The target is the bacterial toxin RelE: MRCSLISKVKLGEFWERHSDAEDALRDWYNFASKANWKNLVEVQGRYPKAEAVGNFTVFNIKGNKYRLIADINYSRQTIFVKYILSHAEYNKENWKNDPYF

The starting antibody Fv, numbered sequentially along each chain, is: VH: QVQLVQSGAEVKKPGASVKVSCKGSGYTFDFRYIHWVRQAPGQRLEWIGEIYPKNGNTKYNQKFKGRVTLTVDISASTAYMELSSLRSEDTAVYYCARQGPQYGLRTLLIWGQGTLVTVSS VL: DVVMTQSPLSLPVTPGEPASISCRSSQSLLDSDGDNLLNWYLQKPGQSPQLLIIGASNRYSGVPDRFSGSGSGTDFTLKISRVEAEDVGVYYCMQSLPTPFTFGQGTKVEIK

Here is the predicted structure of the unmutated complex.
């Protein structure tokens, strides 16, 4: 799966502010960038708690502490990281206001 | 927050050496490259080299190879640049800069305040 | 070494008017992921450089949206849609694909 420049920047800026997330997010990025996921079932093979919410796929990062919200296009084999949120920020649901949700 | 604080200005004679320090704070020092960049009066920025604190690995601009040594003291969260056999054209402001966290993009994100090194007879 | 060439070297601008700065590299700056390893910095008078643009086109956090970067491969542009007094200083492009990292000559932007 191909990750955008914006996704790389978001990952870096998030773990700068949340250093305990860096290893988990780097692992996610390294796996996702090399993956050939065809559907959510294949995503769940590596990330069993990943779920589709609207048009987005939500990943747990560092257990339940953080959420990574991605727009995955399986036919184009692209991933766009939309948001990386703390548990508290995720529960506010402001990310559901995204035009692509 | 994240900052780099450099040692004070230096005046040196030709043939001497100078060692500039760069103390990092507000982040985990081990896992971010420290770069050194200089700017002679009226000139463009010039990259000197880089060091990865965790393992001490360095790369140098060939222009300075043999005269520059980059080191770190992890316990003090401090990087050092030593430049030997100083010449008048080495008069410049020397900056340290921490690489940004953006994966694969190698930005110079956090800059020290600069250290003026003056080389004169 | 990769040669970085900026144009113009001096850019006097009336406040509120646009500014455009060109940067050209002697070789392609595309990496194996298809990213342009070209960044833009602003050095305000008496200050250290500060990062403005990452990867040719992405504004660093907190950079005003009047700044925009574009281009790919060897030709890059920084635009300021409406120049403000705080935008005065020297703008540098820098490539980070091969070492040594290299900078353009700088473009001095000033209010006329």
């Amino acid at each position: 799966m191909r990750c955008s420049l914006i996704s790389k920047v978001k990952l870096g800026e998030f773990w700068e502010r949340h250093s305990d997330a860096e290893d988990a997010l780097r692992d996610w990025y390294n796996f996702a960038s090399k993956a050939n996921w065809k559907n959510l079932v294949e995503v769940q093979g590596r990330y069993p708690k990943a779920e589709a919410v609207g048009n987005f796929t939500v990943f747990n990062i560092k257990g339940n502490k953080y959420r990574l919200i991605a727009d995955i296009n399986y036919s184009r084999q692209t991933i766009f990281v939309k948001y990386i949120l703390s548990h508290a920020e995720y529960n506010k649901e402001n990310w559901k206001n995204d035009p692509y949700f | 927050q994240v900052q780099l604080v450099q040692s004070g200005a230096e005046v040196k004679k030709p043939g001497a050496s100078v060692k500039v320090s760069c103390k990092g704070s507000g982040y985990t020092f081990d896992f971010r490259y420290i770069h050194w960049v200089r700017q002679a009066p009226g000139q463009r920025l010039e990259w000197i080299g880089e060091i990865y604190p965790k393992n001490g690995n360095t790369k140098y601009n060939q222009k300075f190879k043999g005269r520059v040594t980059l080191t770190v003291d992890i316990s003090a969260s401090t990087a050092y640049m030593e430049l030997s056999s100083l010449r008048s054209e080495d008069t410049a402001v020397y900056y340290c800069a921490r690489q940004g966290p953006q994966y694969g993009l190698r930005t110079l994100l956090i800059w020290g305040q600069g250290t003026l090194v003056t080389v004169s007879s | 070494d990769v040669v970085m060439t900026q144009s113009p070297l001096s850019l006097p601008v009336t406040p509120g008017e646009p500014a455009s700065i060109s940067c050209r590299s002697s070789q392609s700056l595309l990496d194996s992921d298809g990213d342009n390893l070209l960044n833009w910095y602003l050095q305000k008078p008496g200050q250290s450089p500060q990062l403005l643009i990452i990867g040719a086109s992405n504004r660093y956090s907190g950079v005003p949206d009047r700044f925009s970067g574009s281009g790919s491969g060897t030709d890059f542009t920084l635009k300021i849609s409406r120049v403000e007094a705080e935008d005065v200083g020297v703008y540098y492009c820098m490539q980070s694909l091969p070492t040594p990292f290299t900078f353009g000559q700088g473009t001095k932007v000033e209010i006329k």

Every structure and outcome here is a computed prediction, and nothing has been measured at the bench.

The first trial makes VH T28I+Y103D, and the predicted effect is strongly positive. The starting design has no reliable placement on RelE, whereas this variant settles into a defined one. VH D103, in CDR-H3, forms a salt bridge with target R26, while VH I28, in CDR-H1, only grazes target S19. The charge pair looks like the more important change, although the two mutations are not tested apart. Both carry forward as the running best.

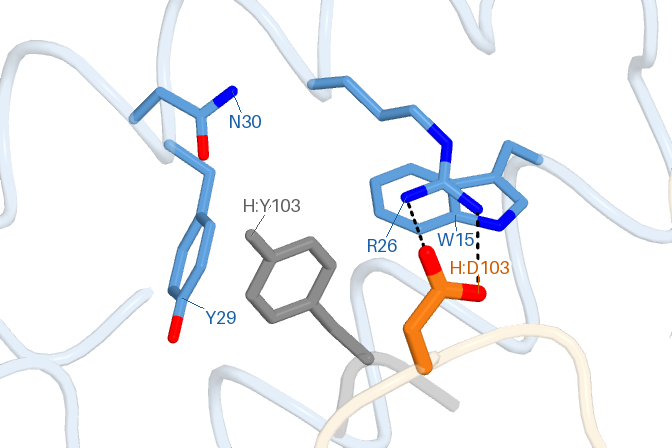
VH Y103D, with the old side chain in gray, the new one in orange, and target W15, R26, Y29 and N30 in blue. Throughout, dashed lines are the polar contacts of just the one model drawn; only those that persist from model to model count as bonds in the text.

Next comes VH Q102K+D103F, which is predicted to weaken binding sharply. In the running best, VH Q102 lies against target K8 and W15, next to the VH D103 bridge to target R26. Phenylalanine cannot keep that bridge, and lysine would bring a positive charge toward target K8. Either could matter, but the variant cannot be placed with confidence, so its contacts are unknown.

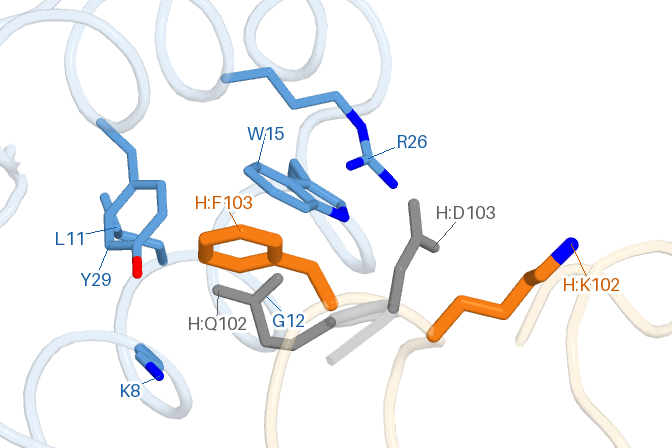
VH Q102K+D103F among target K8, G12, W15, R26 and Y29.

VH R98K+Q102K is expected to reduce affinity greatly. VH R98, at the base of CDR-H3, pairs with target E16 in the running best. Lysine preserves the charge but lacks the reach and hydrogen-bonding geometry of the guanidinium group. The pose again becomes uncertain, and since VH Q102K appears in both this trial and the previous one, repulsion from target K8 remains a suspect too.

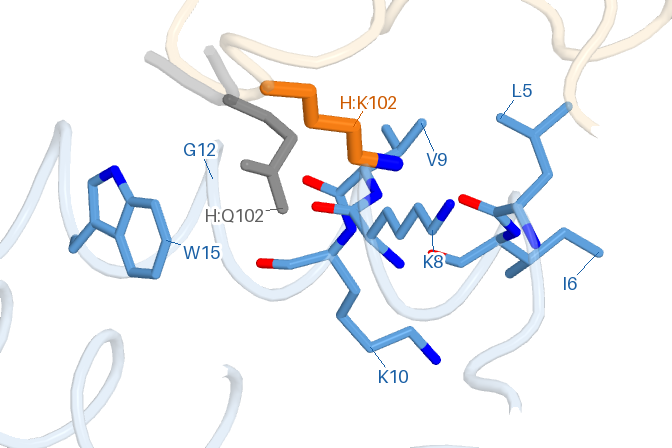
VH Q102K overlaid on the earlier design's pose, near target K8, V9, G12 and W15.

For VH L105Y + VL D33Y, the predicted effect is strongly negative. VH L105, in CDR-H3, rests on target L5, K8 and V9. VL D33, in CDR-L1, makes a salt bridge with target K8 and a backbone hydrogen bond with target R2. With tyrosine at both positions, no dependable complex emerges. Plausibly one ring crowds the leucine's site while the other deprives the target lysine of a partner.

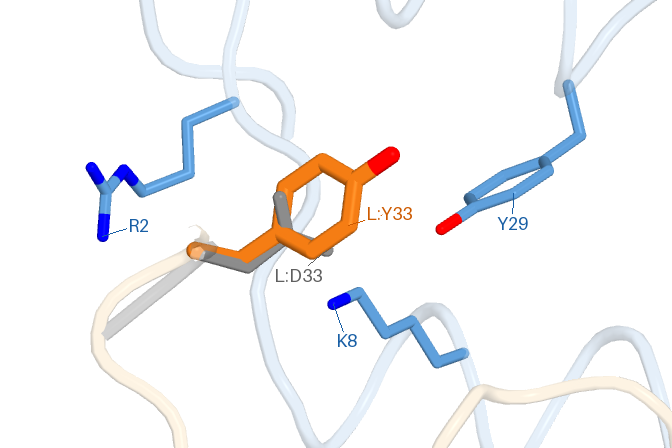
VL D33Y superimposed on the earlier design's pose, with target R2, K8 and Y29.

Combining VH R32Y + VL D35E is predicted to weaken binding substantially. VH R32, in CDR-H1, bridges target E16 and E22, though it also sits near the like charge of target R26. Tyrosine would ease that repulsion at the price of both bridges. VL D35, in CDR-L1, pairs with target K8, and glutamate would carry the same charge one methylene farther out. The lost arginine seems the likelier cause, but the uncertain pose cannot settle it.

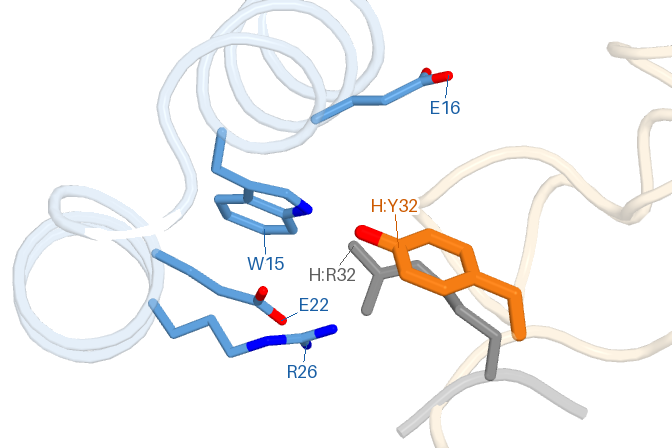
VH R32Y beside target W15, E16, E22 and R26.

The single mutation VH R98Q is expected to reduce affinity by a wide margin. Glutamine is polar and fairly long, but being neutral it cannot form the salt bridge to target E16. This change alone leaves the Fv without a convincing position on the target, which suggests that the arginine helps anchor the arrangement.

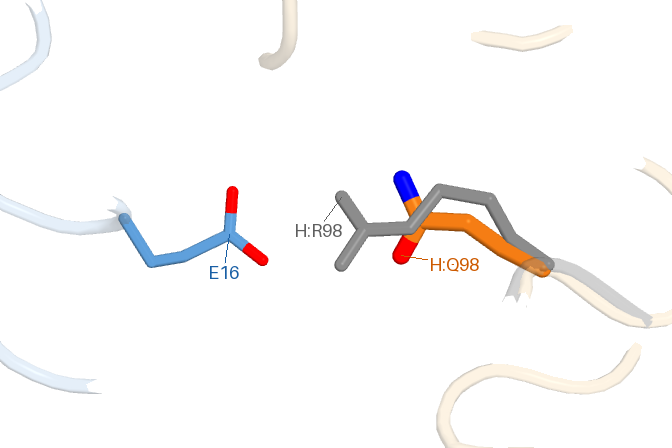
VH R98Q laid over the earlier design's pose, opposite target E16.

With VH L105F + VL N58P, the predicted effect is negative and large. Both original residues touch target L5, the leucine from CDR-H3 and the asparagine from CDR-L2, and the variant has no trustworthy pose. Phenylalanine stays hydrophobic but is bulkier and more rigid, while proline restricts the backbone and could reshape its loop. Neither aromatic replacement at VH 105 is tried alone, so a preference for leucine is tentative.

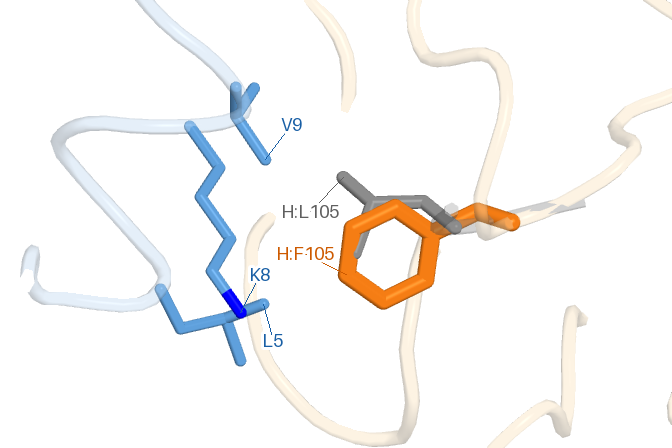
VH L105F against target L5, K8 and V9.

The next trial, VH F31R, is predicted to strengthen binding greatly. The phenylalanine in CDR-H1 makes no consistent contact with the target. Arginine lies along target E22 and forms a salt bridge with target D23, engaging an acidic patch on the helix. It also approaches target R26, but the attraction apparently outweighs that repulsion. The mutation joins VH T28I+Y103D in the running best.

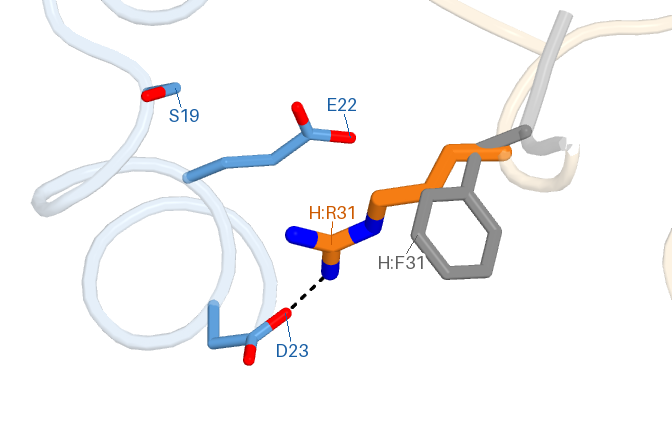
VH F31R alongside target S19, E22 and D23.

On this background, VH D103F + VL I54Y is expected to reduce affinity severely. The first mutation removes the acid that pairs with target R26. The second puts a large aromatic side chain at a framework position where isoleucine meets target V9. The complex is no longer well defined, so either the lost charge or a poorer fit against the valine could be responsible.

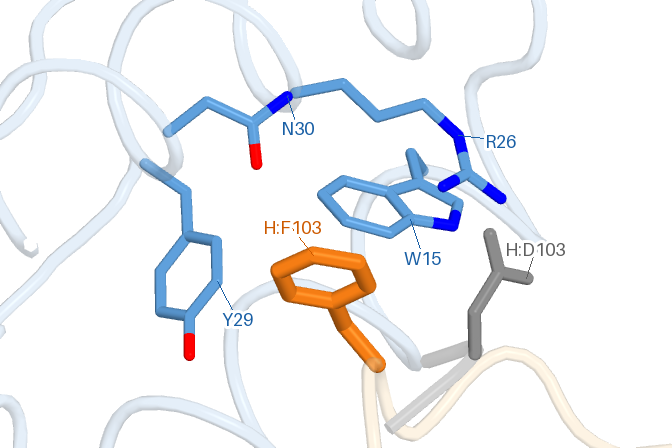
VH D103F mapped onto the earlier design's pose, with target W15, R26, Y29 and N30.

VL D35S+S61V has a negative predicted effect. Serine at VL 35 still reaches target K8, but through a hydrogen bond in place of the salt bridge. VL 61, in CDR-L2, only brushes target E13 as either serine or valine. The simplest reading is that the target lysine prefers a charged partner, although a contribution from the valine cannot be excluded.

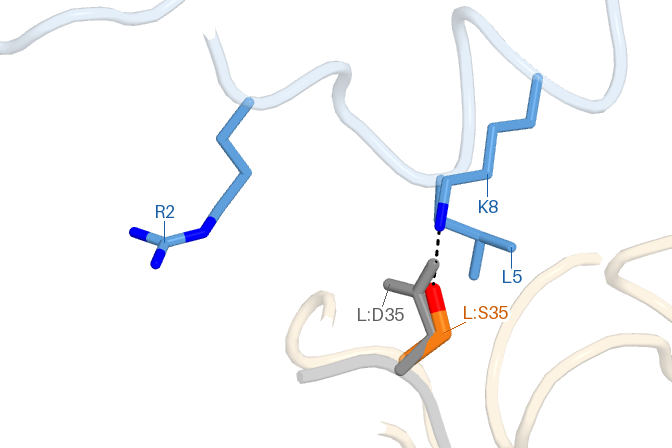
VL D35S near target R2, L5 and K8.

Tried by itself, VH D103F is predicted to weaken binding. The ring finds a contact with target Y29, but the bridge to target R26 is gone, and neighboring VH Q102 shifts from target K8 to V9. Aromatic packing apparently does not repay the lost charge pair. The drop is smaller than with VH D103F + VL I54Y on the same background, which implies that the tyrosine adds a cost of its own there.

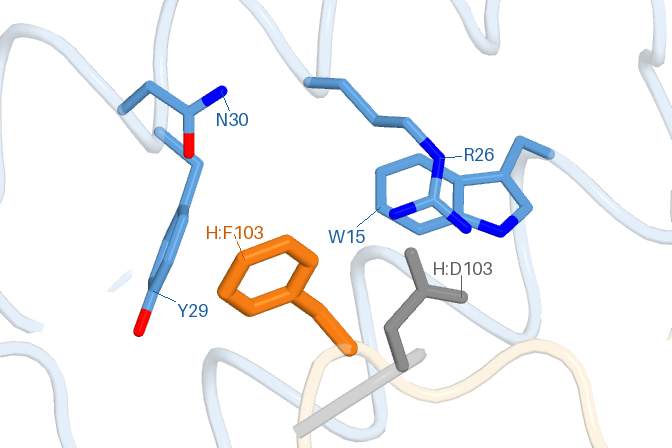
VH D103F surrounded by target W15, R26, Y29 and N30.

The pair VH P101N + VL I54Y is expected to reduce affinity markedly. VH P101 is central to the CDR-H3 contact, sitting against target G12, W15 and E16 and making backbone hydrogen bonds with target W15 and R26. Asparagine is more polar and more flexible, so it may fail to hold the loop in that shape. No reliable pose remains, and with VL I54Y already under suspicion, the proline's share is unclear.

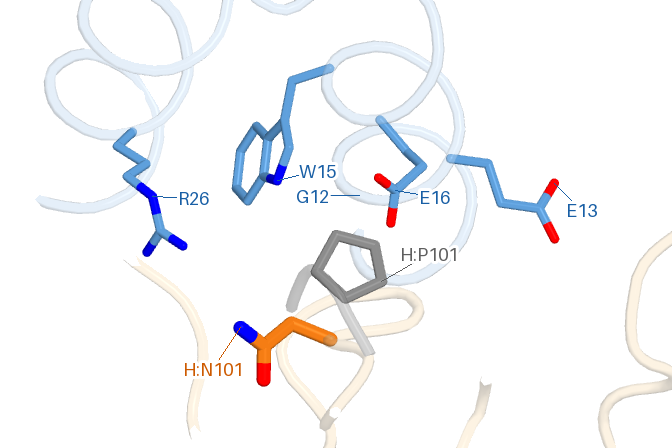
VH P101N placed on the earlier design's pose, with target G12, E13, W15, E16 and R26.

For VL I54W alone, the predicted effect is strongly negative. Isoleucine makes a compact aliphatic contact with target V9, and with tryptophan the Fv loses its well-defined placement. Together with the tyrosine variants, this suggests that the framework position has little room for a large ring, however hydrophobic.

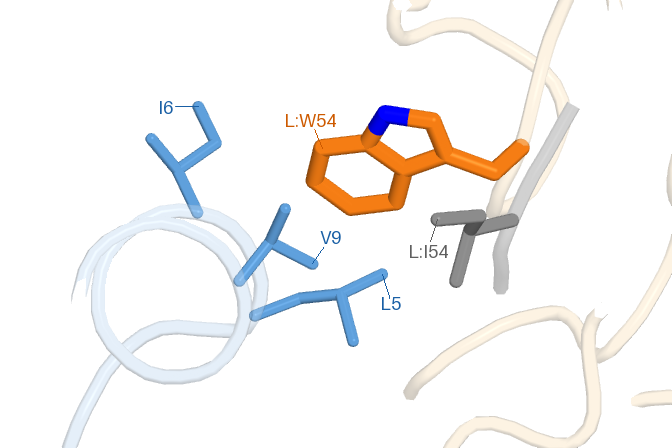
VL I54W facing target L5, I6 and V9.

VH G104T + VL N58I is expected to enhance affinity. In the running best, VL N58 touches target L5 and V9. Isoleucine keeps both and adds target I6, matching a nonpolar side chain to a nonpolar helix face. VH G104, in CDR-H3, has no persistent contact, and threonine only skims target K8 and Y29. Meanwhile target L5 gains a contact with VL D35 and loses one with VH L105. The isoleucine is the more obvious explanation, though it is not isolated, and both mutations enter the running best.

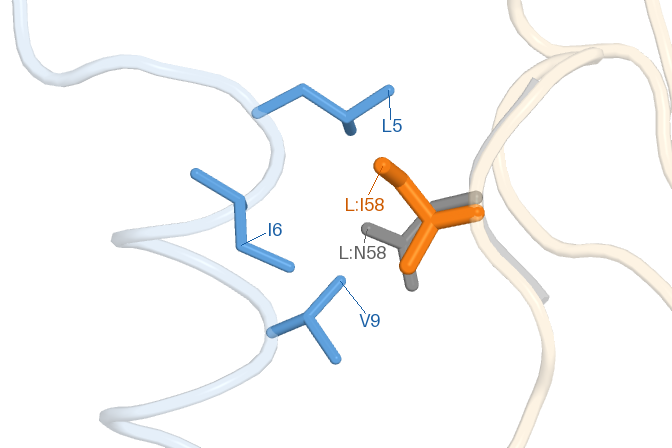
VL N58I next to target L5, I6 and V9.

Making VH R31W+P101Y is predicted to weaken binding considerably. VH R31 by now bridges both target E22 and D23, whereas tryptophan holds no stable contact. Tyrosine at VH 101 retains the packing against target G12, W15 and E16 and the backbone hydrogen bond to target R26, but loses the one to target W15. VH L109 gains a contact with target E16, and VL S61 a backbone hydrogen bond to target E13, yet these seem too little to offset the lost polar interactions.

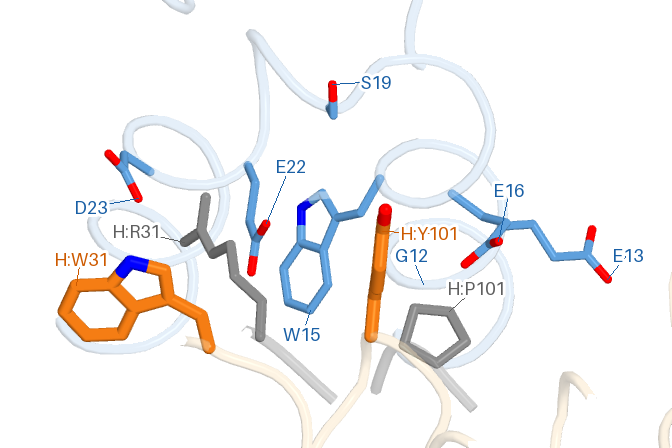
VH R31W+P101Y with target G12, W15, E16, S19, E22 and D23.

The charge reversal VH R98E has a large negative predicted effect. The salt bridge to target E16 disappears, and the new glutamate, presumably repelled by that acid, finds no lasting partner. A backbone hydrogen bond from VL S61 to target E13 appears without making up the loss. Read alongside the glutamine variant and the less conclusive lysine one, this points to arginine as the preferred residue at VH 98.

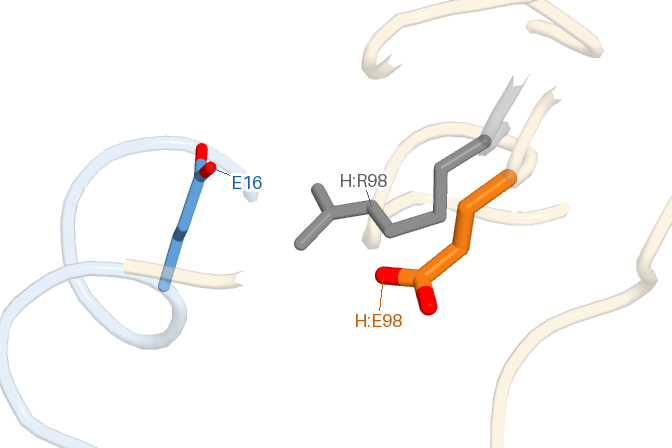
VH R98E and target E16.

The best design overall carries VH T28I+F31R+Y103D+G104T and VL N58I. It has a confidently modelled interface and is predicted to bind far more strongly than the start: VH: QVQLVQSGAEVKKPGASVKVSCKGSGYIFDRRYIHWVRQAPGQRLEWIGEIYPKNGNTKYNQKFKGRVTLTVDISASTAYMELSSLRSEDTAVYYCARQGPQDTLRTLLIWGQGTLVTVSS VL: DVVMTQSPLSLPVTPGEPASISCRSSQSLLDSDGDNLLNWYLQKPGQSPQLLIIGASIRYSGVPDRFSGSGSGTDFTLKISRVEAEDVGVYYCMQSLPTPFTFGQGTKVEIK

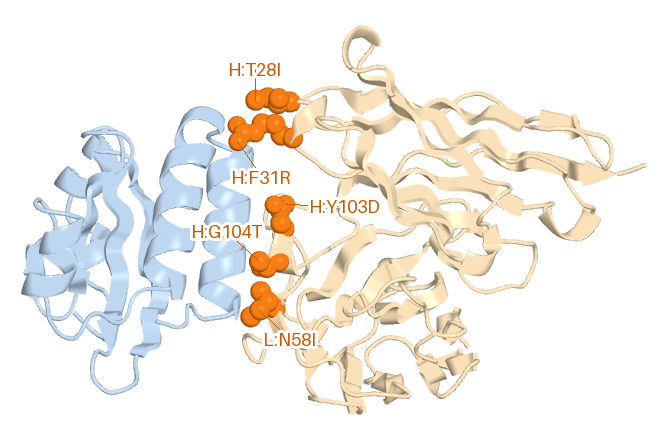
The whole final complex, with RelE in pale blue, the Fv in pale orange, and side chains that differ from the start as orange spheres.

Against this helical face of RelE, the predictions favor matching charge patch by patch. Arginines at VH 31, 32 and 98 serve the acidic target residues E16, E22 and D23. Aspartate at VH 103 meets target R26, and aspartates at VL 33 and 35 share target K8. Between these groups, VH P101 fits against target G12, W15 and E16, with neutral VH Q102 beside target K8. The hydrophobic patch of target L5, I6 and V9 is best matched by branched aliphatic side chains, namely isoleucine at VL 54 and 58 and leucine at VH 105.

The predictions argue against neutralizing or reversing the paired charges, and against trading these contact residues for bulky aromatics. That advice is firmest at VH 31, 98 and 103 and at VL 54, where single mutations isolate the effect. Elsewhere it rests on paired mutations and modelled contacts.